# Design review: a minibinder for a Nitrospirota DUF4810 protein

The target is a DUF4810 domain-containing protein from Nitrospirota.

Target sequence: MIRRTIPRTAFCALLLSLATCGPSTHFYWGSYEDSLLTRHQNAGEQGESSAATMLATTINEAPTDGKHNVAPGVHADYGYLLFKQGKVDDAIAELQKEAALYPESQPLMYNMISRMQDRKTPEPQQGLEKKPAS

Starting binder sequence: MKKELLEALLDVVKNGDPNDPETREEITELADEIADQFGGDEDDFFKFANLAAQVAAADEGYDPEIEKARKRLIKMLEEMLA

Predicted starting complex, target first:
């Protein structure tokens, strides 16, 4: 039952001087919900391929003026779909973009990257499993 | 998997103030600990980690898509605890 409270006295004065640049915290979601719906309606590779296209379009059409960032999870979700397509280096690059846009998510993105890198290691006996190599 | 970690994350996601930076930091810390212990299906791991990242990235008031992500995370945690 130990409570640790971080002192916040230094933050109050700075918050006023950092008054926001308007609605720059609004997220650009694009077709993210459509990408979830298509995977629900069309399970498997076809729905995942359609979702990947929707997420790629969302990323490509997102504003770059600093007012609307690509929403959290979009780069990461796209990265995972690329990973499932076997595009591991491209997947890792997308997770790195997610971590750059949303620093709060860095530990989770590094965990995802680490798992993707473990899957890059060649599997023993791939293609020859179940048959004697003799 | 420690059920205490799942229960703690569920509590902070359901009951925490999403506009409080301490709440978001706690979500990230708990999710990272759960991710380190996450066994089983890789699709479920990536769904969990992505939902946690979406909820932890909330930085202003209300976003209906973040609220959907929060509800999805709650449902997933409840299923893992069942």
């Amino acid at each position: 039952m130990i409570r640790r409270t971080i002192p916040r006295t230094a933050f109050c004065a700075l918050l006023l001087s950092l008054a926001t640049c308007g609605p720059s915290t609004h997220f650009y979601w694009g077709s993210y919900e459509d990408s979830l719906l298509t995977r629900h309606q069309n399970a498997g590779e076809q729905g995942e391929s359609s979702a990947a296209t929707m997420l790629a379009t969302t990323i490509n059409e997102a504003p770059t003026d600093g007012k609307h960032n690509v929403a959290p999870g979009v780069h990461a979700d796209y990265g995972y779909l690329l990973f499932k397509q076997g595009k591991v280096d491209d997947a890792i690059a997308e997770l790195q973009k997610e971590a750059a846009l949303y620093p709060e998510s860095q530990p989770l993105m590094y965990n995802m990257i680490s798992r993707m890198q473990d899957r890059k290691t060649p599997e023993p006996q791939q293609g020859l499993e179940k048959k004697p190599a003799s | 998997m420690k059920k205490e970690l799942l229960e703690a994350l569920l509590d902070v996601v359901k009951n925490g103030d999403p506009n409080d930076p301490e709440t978001r930091e706690e979500i990230t810390e708990l999710a990272d600990e759960i991710a380190d212990q996450f066994g089983g299906d890789e699709d479920d791991f990536f769904k969990f980690a992505n939902l946690a990242a979406q909820v932890a990235a909330a930085d202003e008031g209300y976003d209906p898509e973040i609220e959907k992500a929060r509800k999805r995370l709650i449902k997933m945690l409840e299923e893992m605890l069942a």

All structures and binding effects here are model predictions, and experiments might show otherwise.

## Phenylalanine 38 to methionine, lysine 68 to histidine

In the starting binder, the first template, Phe38 makes a backbone hydrogen bond to target Arg115, and Lys68 grazes target Glu33. The substitutions are predicted to be neutral for affinity, so the template stays. Met38 keeps the bond, plausibly because it involves the backbone, and His68 remains peripheral.

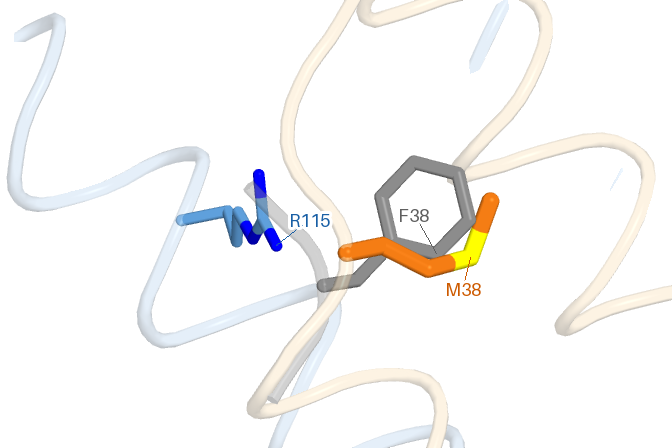
Phenylalanine 38 to methionine beside target Arg115, with the old side chain gray, the new orange and the target blue. In every panel, a dashed line is a polar contact in that particular model; some don't hold up in repeat predictions, and the text doesn't count them.

## Glutamine 54 to phenylalanine, alanine 56 to lysine

Binder Gln54 rests on target Pro72 and Gly73, hydrogen bonding to Tyr32 and the Pro72 backbone; binder Ala56 skims target Glu104. In simulations, this variant is predicted to bind far less favorably than the template and is dropped. No reliable pose emerges. Phenylalanine cannot reproduce glutamine's hydrogen bonds, a possible cause, though the lysine may contribute.

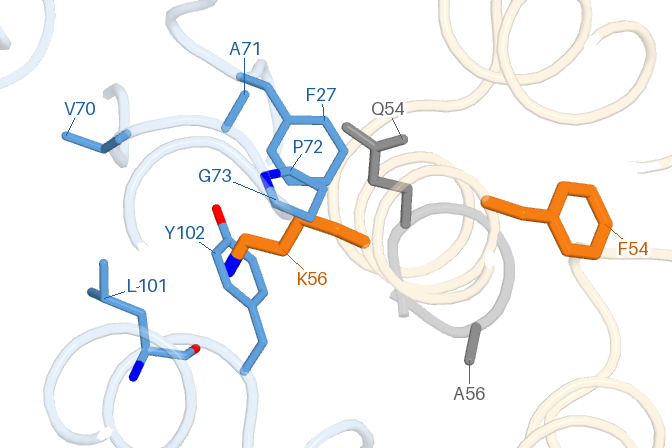
Glutamine 54 to phenylalanine and alanine 56 to lysine, overlaid on the template's pose near target Pro72 and Gly73.

## Phenylalanine 45 to proline, glutamine 54 to aspartate

Binder Phe45 lies against target Asn111, Met112 and Arg115, while Gln54 bonds to target Tyr32 and Pro72. The mutations are expected to leave the binder binding far less tightly and are discarded. The variant cannot be placed confidently. Proline may disrupt helix 3, and aspartate lacks glutamine's reach and hydrogen bond donor.

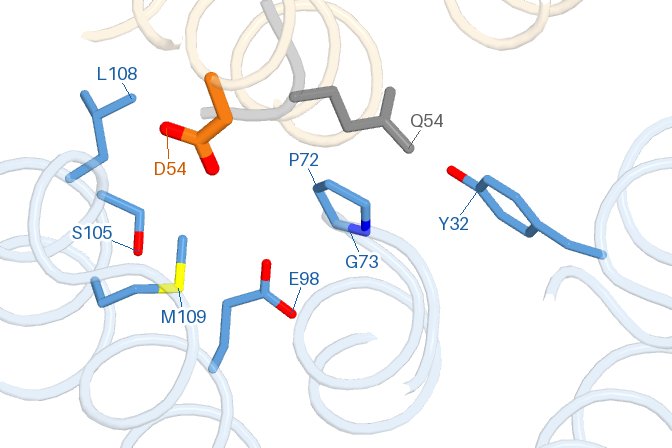
Glutamine 54 to aspartate, with target Tyr32, Pro72 and Gly73.

## Aspartate 20 to glutamate, arginine 72 to lysine

Binder Asp20, in a loop, makes no lasting contact; Arg72, in helix 4, forms a salt bridge with target Glu33. Predicted binding is essentially unaffected, and the template stands. Glu20 stays clear and Lys72 only brushes target Leu36. Binder Lys68 now pairs with Glu33, perhaps compensating while position 72 remains positive.

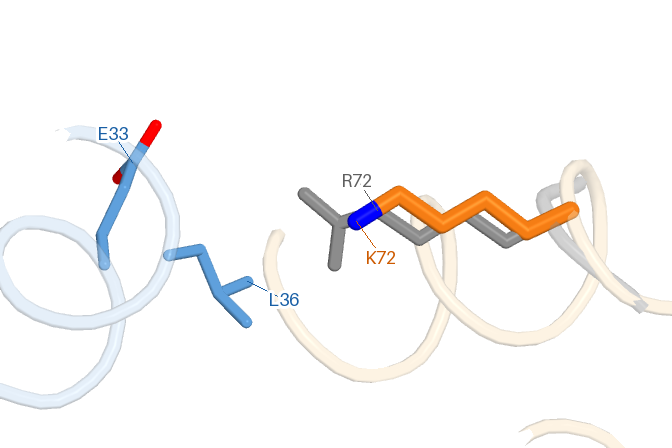
Arginine 72 to lysine, with target Glu33 and Leu36.

## Phenylalanine 46 to tyrosine, glutamate 65 to methionine

Binder Phe46 packs against target Tyr80, Met112 and Met116; Glu65 meets target Trp29 and the like-charged Glu33. Bearing both substitutions, the binder has about the same predicted binding strength, and neither is kept. Tyr46 retains Tyr80 and Met112, suggesting either ring serves. Met65 removes the like charge and reaches target Tyr32, without evident benefit.

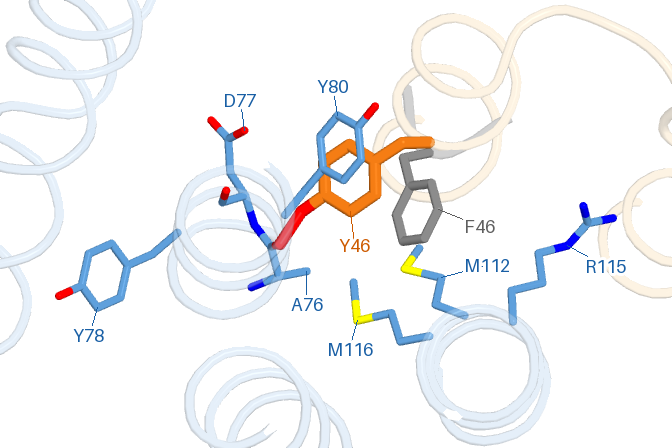
Phenylalanine 46 to tyrosine, with target Tyr80, Met112 and Met116.

## Threonine 28 to valine, phenylalanine 38 to tryptophan

Binder Thr28, in helix 2, sits on target Pro107, and loop residue Phe38 has its backbone bond to target Arg115. The substitutions enhance predicted affinity, and this variant becomes the template. Val28 still meets Pro107, Trp38 only grazes Arg115, and binder Asp43 loses its backbone bond to target Tyr80. Valine may suit the nonpolar proline better, but the contacts do not explain the gain, and neither mutation alone can be credited.

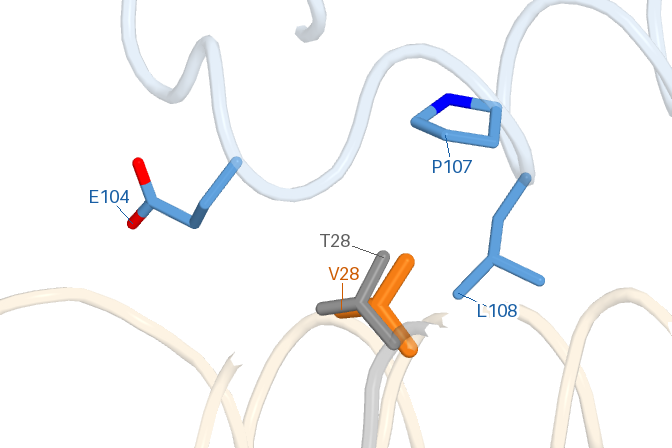
Threonine 28 to valine, with target Pro107 and Leu108.

## Phenylalanine 45 to tryptophan, alanine 52 to valine

In binder helix 3, Phe45 contacts target Met112 and Arg115, and Ala52 just reaches target Leu108. In simulations, the variant is predicted to bind less favorably than the template, which stays. Trp45 adds target Asn111 and Val52 presses on Leu108, but binder Glu42 loses its salt bridge to target Arg119, and binder Asn50 switches its hydrogen bond from target Gly73 to Tyr32. The added bulk may displace the helix.

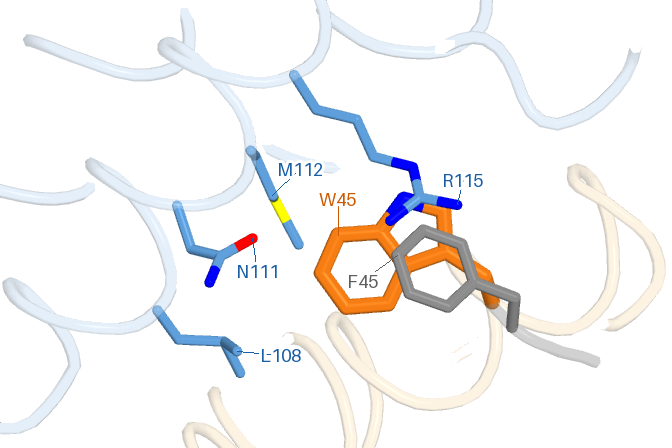
Phenylalanine 45 to tryptophan, with target Asn111, Met112 and Arg115.

## Alanine 49 to tyrosine, alanine 52 to proline

Binder Ala49 touches target Met112, and Ala52 skims target Leu108. The mutations are expected to leave binding much weaker and are discarded. Tyr49 spans target Leu108, Asn111 and Met112, while Pro52 adds nothing. Proline probably distorts helix 3, although an oversized tyrosine could also be responsible.

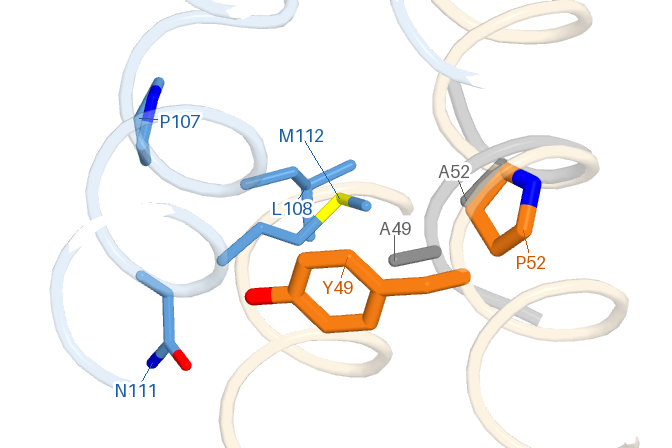
Alanine 49 to tyrosine and alanine 52 to proline, with target Leu108, Asn111 and Met112.

## Aspartate 32 to glutamate, isoleucine 66 to asparagine

Binder Asp32 rests on target Pro107, and Ile66, in helix 4, on target Phe27 and Trp29. Predicted binding is diminished by the pair, so the template stands. Glu32 keeps Pro107, but Asn66 loses Trp29. A polar amide likely covers these aromatic rings less well than isoleucine.

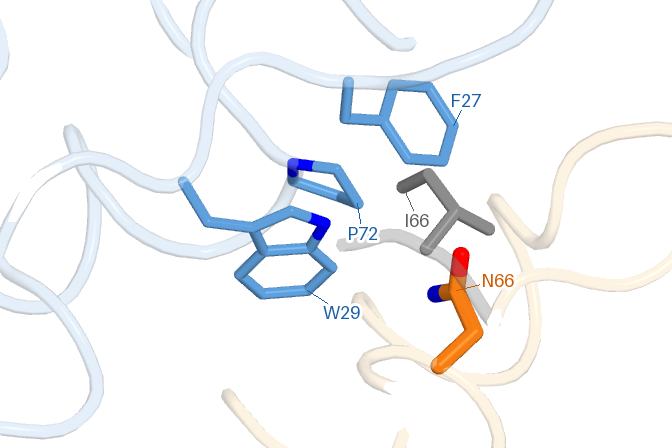
Isoleucine 66 to asparagine, with target Phe27 and Trp29.

## Phenylalanine 46 to tyrosine, aspartate 59 to glutamate

Binder Phe46 nestles among target Tyr80, Met112 and Met116; loop residue Asp59 brushes target His26 and Phe27. Bearing these substitutions, the binder is predicted to bind with similar strength, and neither is adopted. Tyr46 keeps the same partners, suggesting room for its hydroxyl, while Glu59 finds no steady partner.

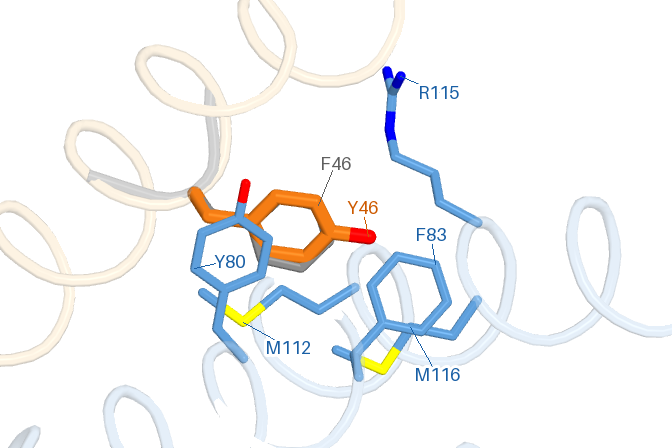
Phenylalanine 46 to tyrosine, with target Tyr80, Phe83, Met112 and Met116.

## Phenylalanine 46 to leucine, arginine 72 to glutamate

Binder Phe46 occupies that same hydrophobic patch, and Arg72 pairs with target Glu33. The substitutions greatly reduce predicted affinity and are dropped. Leu46 misses target Met116, and Glu72 leaves the interface, though binder Lys68 bridges to Glu33. Losing the ring, placing an acid near Glu33, or both may be responsible.

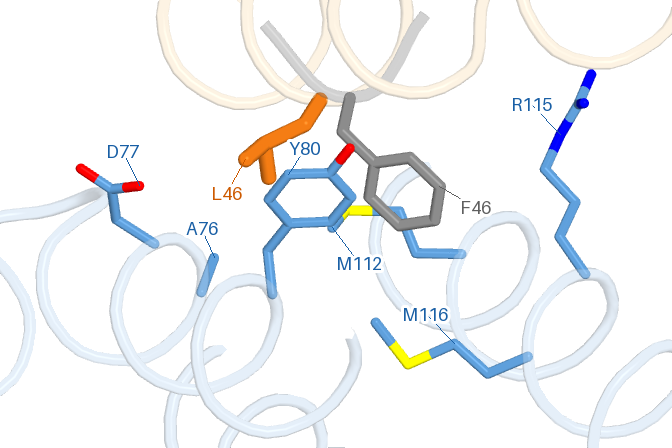
Phenylalanine 46 to leucine, with target Tyr80, Met112 and Met116.

## Phenylalanine 46 to tyrosine, tyrosine 62 to lysine

Binder Phe46 meets target Tyr80, Met112 and Met116, and loop residue Tyr62 leans on target Pro23. In simulations, the variant is predicted to bind about as favorably as the template, which stays. Tyr46 preserves the packing and Lys62 disengages, so the Pro23 contact appears dispensable.

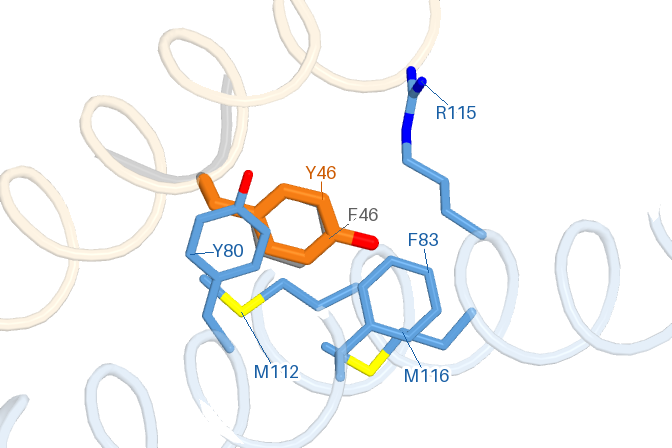
Phenylalanine 46 to tyrosine beside target Tyr80, Met112 and Met116.

## Glutamine 54 to asparagine, arginine 72 to glutamate

Binder Gln54 hydrogen bonds to target Tyr32 and Pro72, and Arg72 bridges to target Glu33. The mutations are expected to leave the binder binding far less tightly, and neither is kept. Asn54, probably too short, loses those bonds, and binder Asn50 parts from target Gly73. Glu72 again has no partner, so the charge reversal may share the cost.

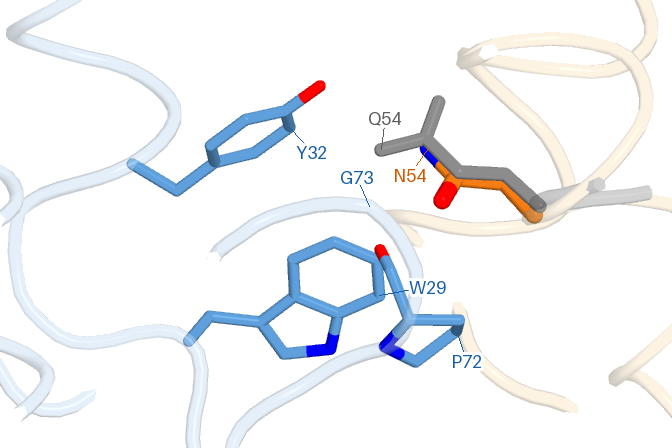
Glutamine 54 to asparagine, with target Trp29, Tyr32, Pro72 and Gly73.

## Aspartate 59 to glutamate, glutamate 65 to methionine

Binder Asp59 grazes target His26 and Phe27, and Glu65 lies against target Trp29 and Glu33. Computed binding is essentially unaffected, leaving the template in place. Glu59 loses touch, while Met65 keeps its predecessor's partners. The like charge at position 65 apparently costs little.

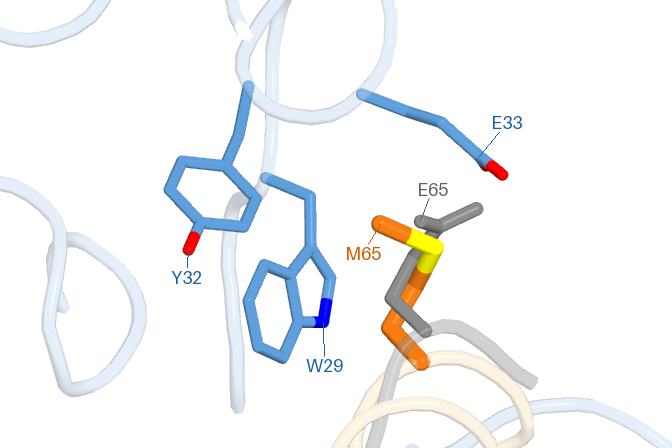
Glutamate 65 to methionine, with target Trp29, Tyr32 and Glu33.

## Alanine 53 to valine, alanine 57 to leucine

Binder Ala53, in helix 3, lightly contacts target Ser105, Leu108 and Met109; Ala57, in the following loop, sits on target Pro72. Bearing both substitutions, the binder is predicted to bind less strongly, and they are discarded. Val53 packs against Ser105 and Leu108, and Leu57 adds target Tyr102 and Glu104. However, binder Ala49 loses target Met112 and binder Gln54 loses target Gly73, suggesting that the larger groups shift a close fit.

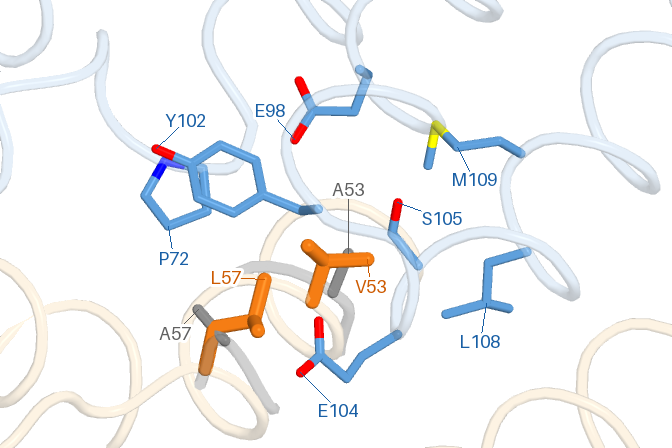
Alanine 53 to valine and alanine 57 to leucine, with target Pro72, Tyr102, Ser105 and Leu108.

## Phenylalanine 45 to tyrosine, phenylalanine 46 to leucine

Binder Phe45 covers target Met112 and Arg115, and Phe46 covers target Tyr80, Met112 and Met116. The substitutions sharply reduce predicted affinity, so the template stays. Tyr45 keeps its contacts, but Leu46 again misses Met116, and binder Asn50 loses its bond to target Gly73. Both Leu46 variants fare poorly, suggesting a need for an aromatic ring, although neither isolates that mutation.

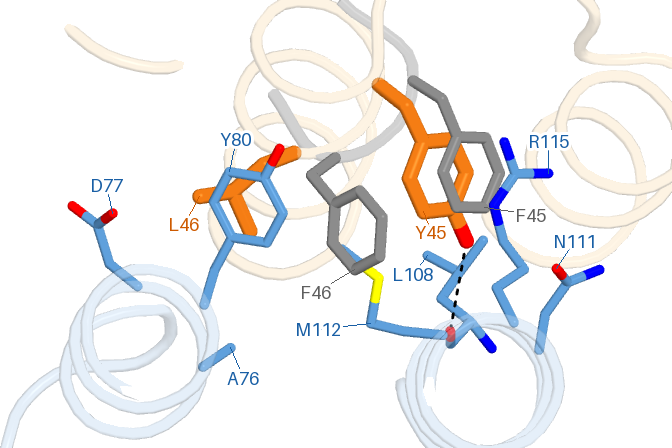
Phenylalanine 45 to tyrosine and phenylalanine 46 to leucine, with target Tyr80, Met112 and Arg115.

## Alanine 49 to leucine, aspartate 59 to glutamine

Binder Ala49 touches target Met112, and Asp59 skims target His26 and Phe27. In simulations, this variant is predicted to bind more favorably than the template and replaces it. Leu49 spans target Leu108, Asn111 and Met112, and Gln59 settles on Phe27, although binder Phe45 gives up Met112. Leucine plausibly fills spare hydrophobic space and neutral glutamine may suit the aromatic ring; their contributions cannot be separated.

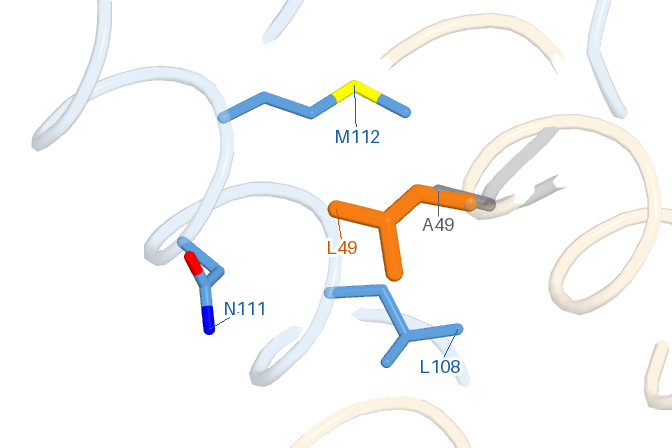
Alanine 49 to leucine, with target Leu108, Asn111 and Met112.

## The resulting design and what the target favors

The best design carries threonine 28 to valine, phenylalanine 38 to tryptophan, alanine 49 to leucine and aspartate 59 to glutamine. It is predicted to bind far better than the start, with a confidently modelled interface.

Final sequence: MKKELLEALLDVVKNGDPNDPETREEIVELADEIADQWGGDEDDFFKFLNLAAQVAAAQEGYDPEIEKARKRLIKMLEEMLA

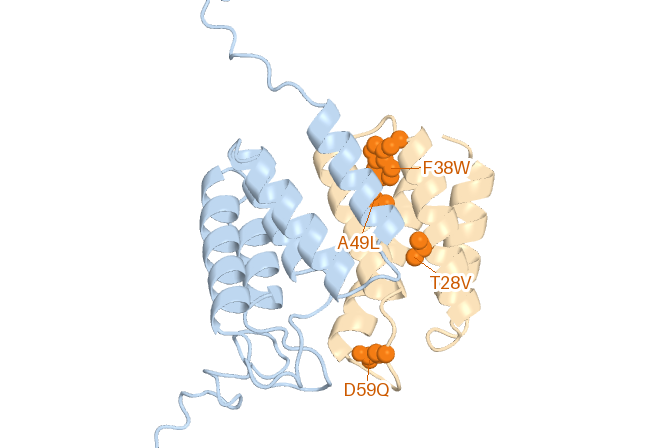
The final complex, with the target pale blue, the binder pale orange and mutated side chains as orange spheres.

The predictions favor an interface centered on binder helix 3. They prefer phenylalanine or tyrosine at position 46 against target Tyr80 and Met112, leucine at 49 against target Leu108 and Met112, and glutamine at 54 bonding to target Tyr32 and Pro72. Binder Asn50 bonds to target Gly73, while binder Glu42 and Asp43 pair with target Arg119 and Lys84, respectively.

On the flanks, they favor a hydrophobic residue at binder position 66 for target Phe27 and Trp29, and a positive charge at 72 near target Glu33. Binder Val28 with Trp38, and Leu49 with Gln59, are supported only as pairs. Positions 20, 62, 65 and 68 tolerate the changes tried.

With the caution that every mutation has a partner, the predictions disfavor proline in helix 3, leucine at 46, replacing Gln54, asparagine at 66 and an acid at 72. They also disfavor extra bulk at 45 with 52, or at 53 with 57, where new contacts come at the expense of existing ones.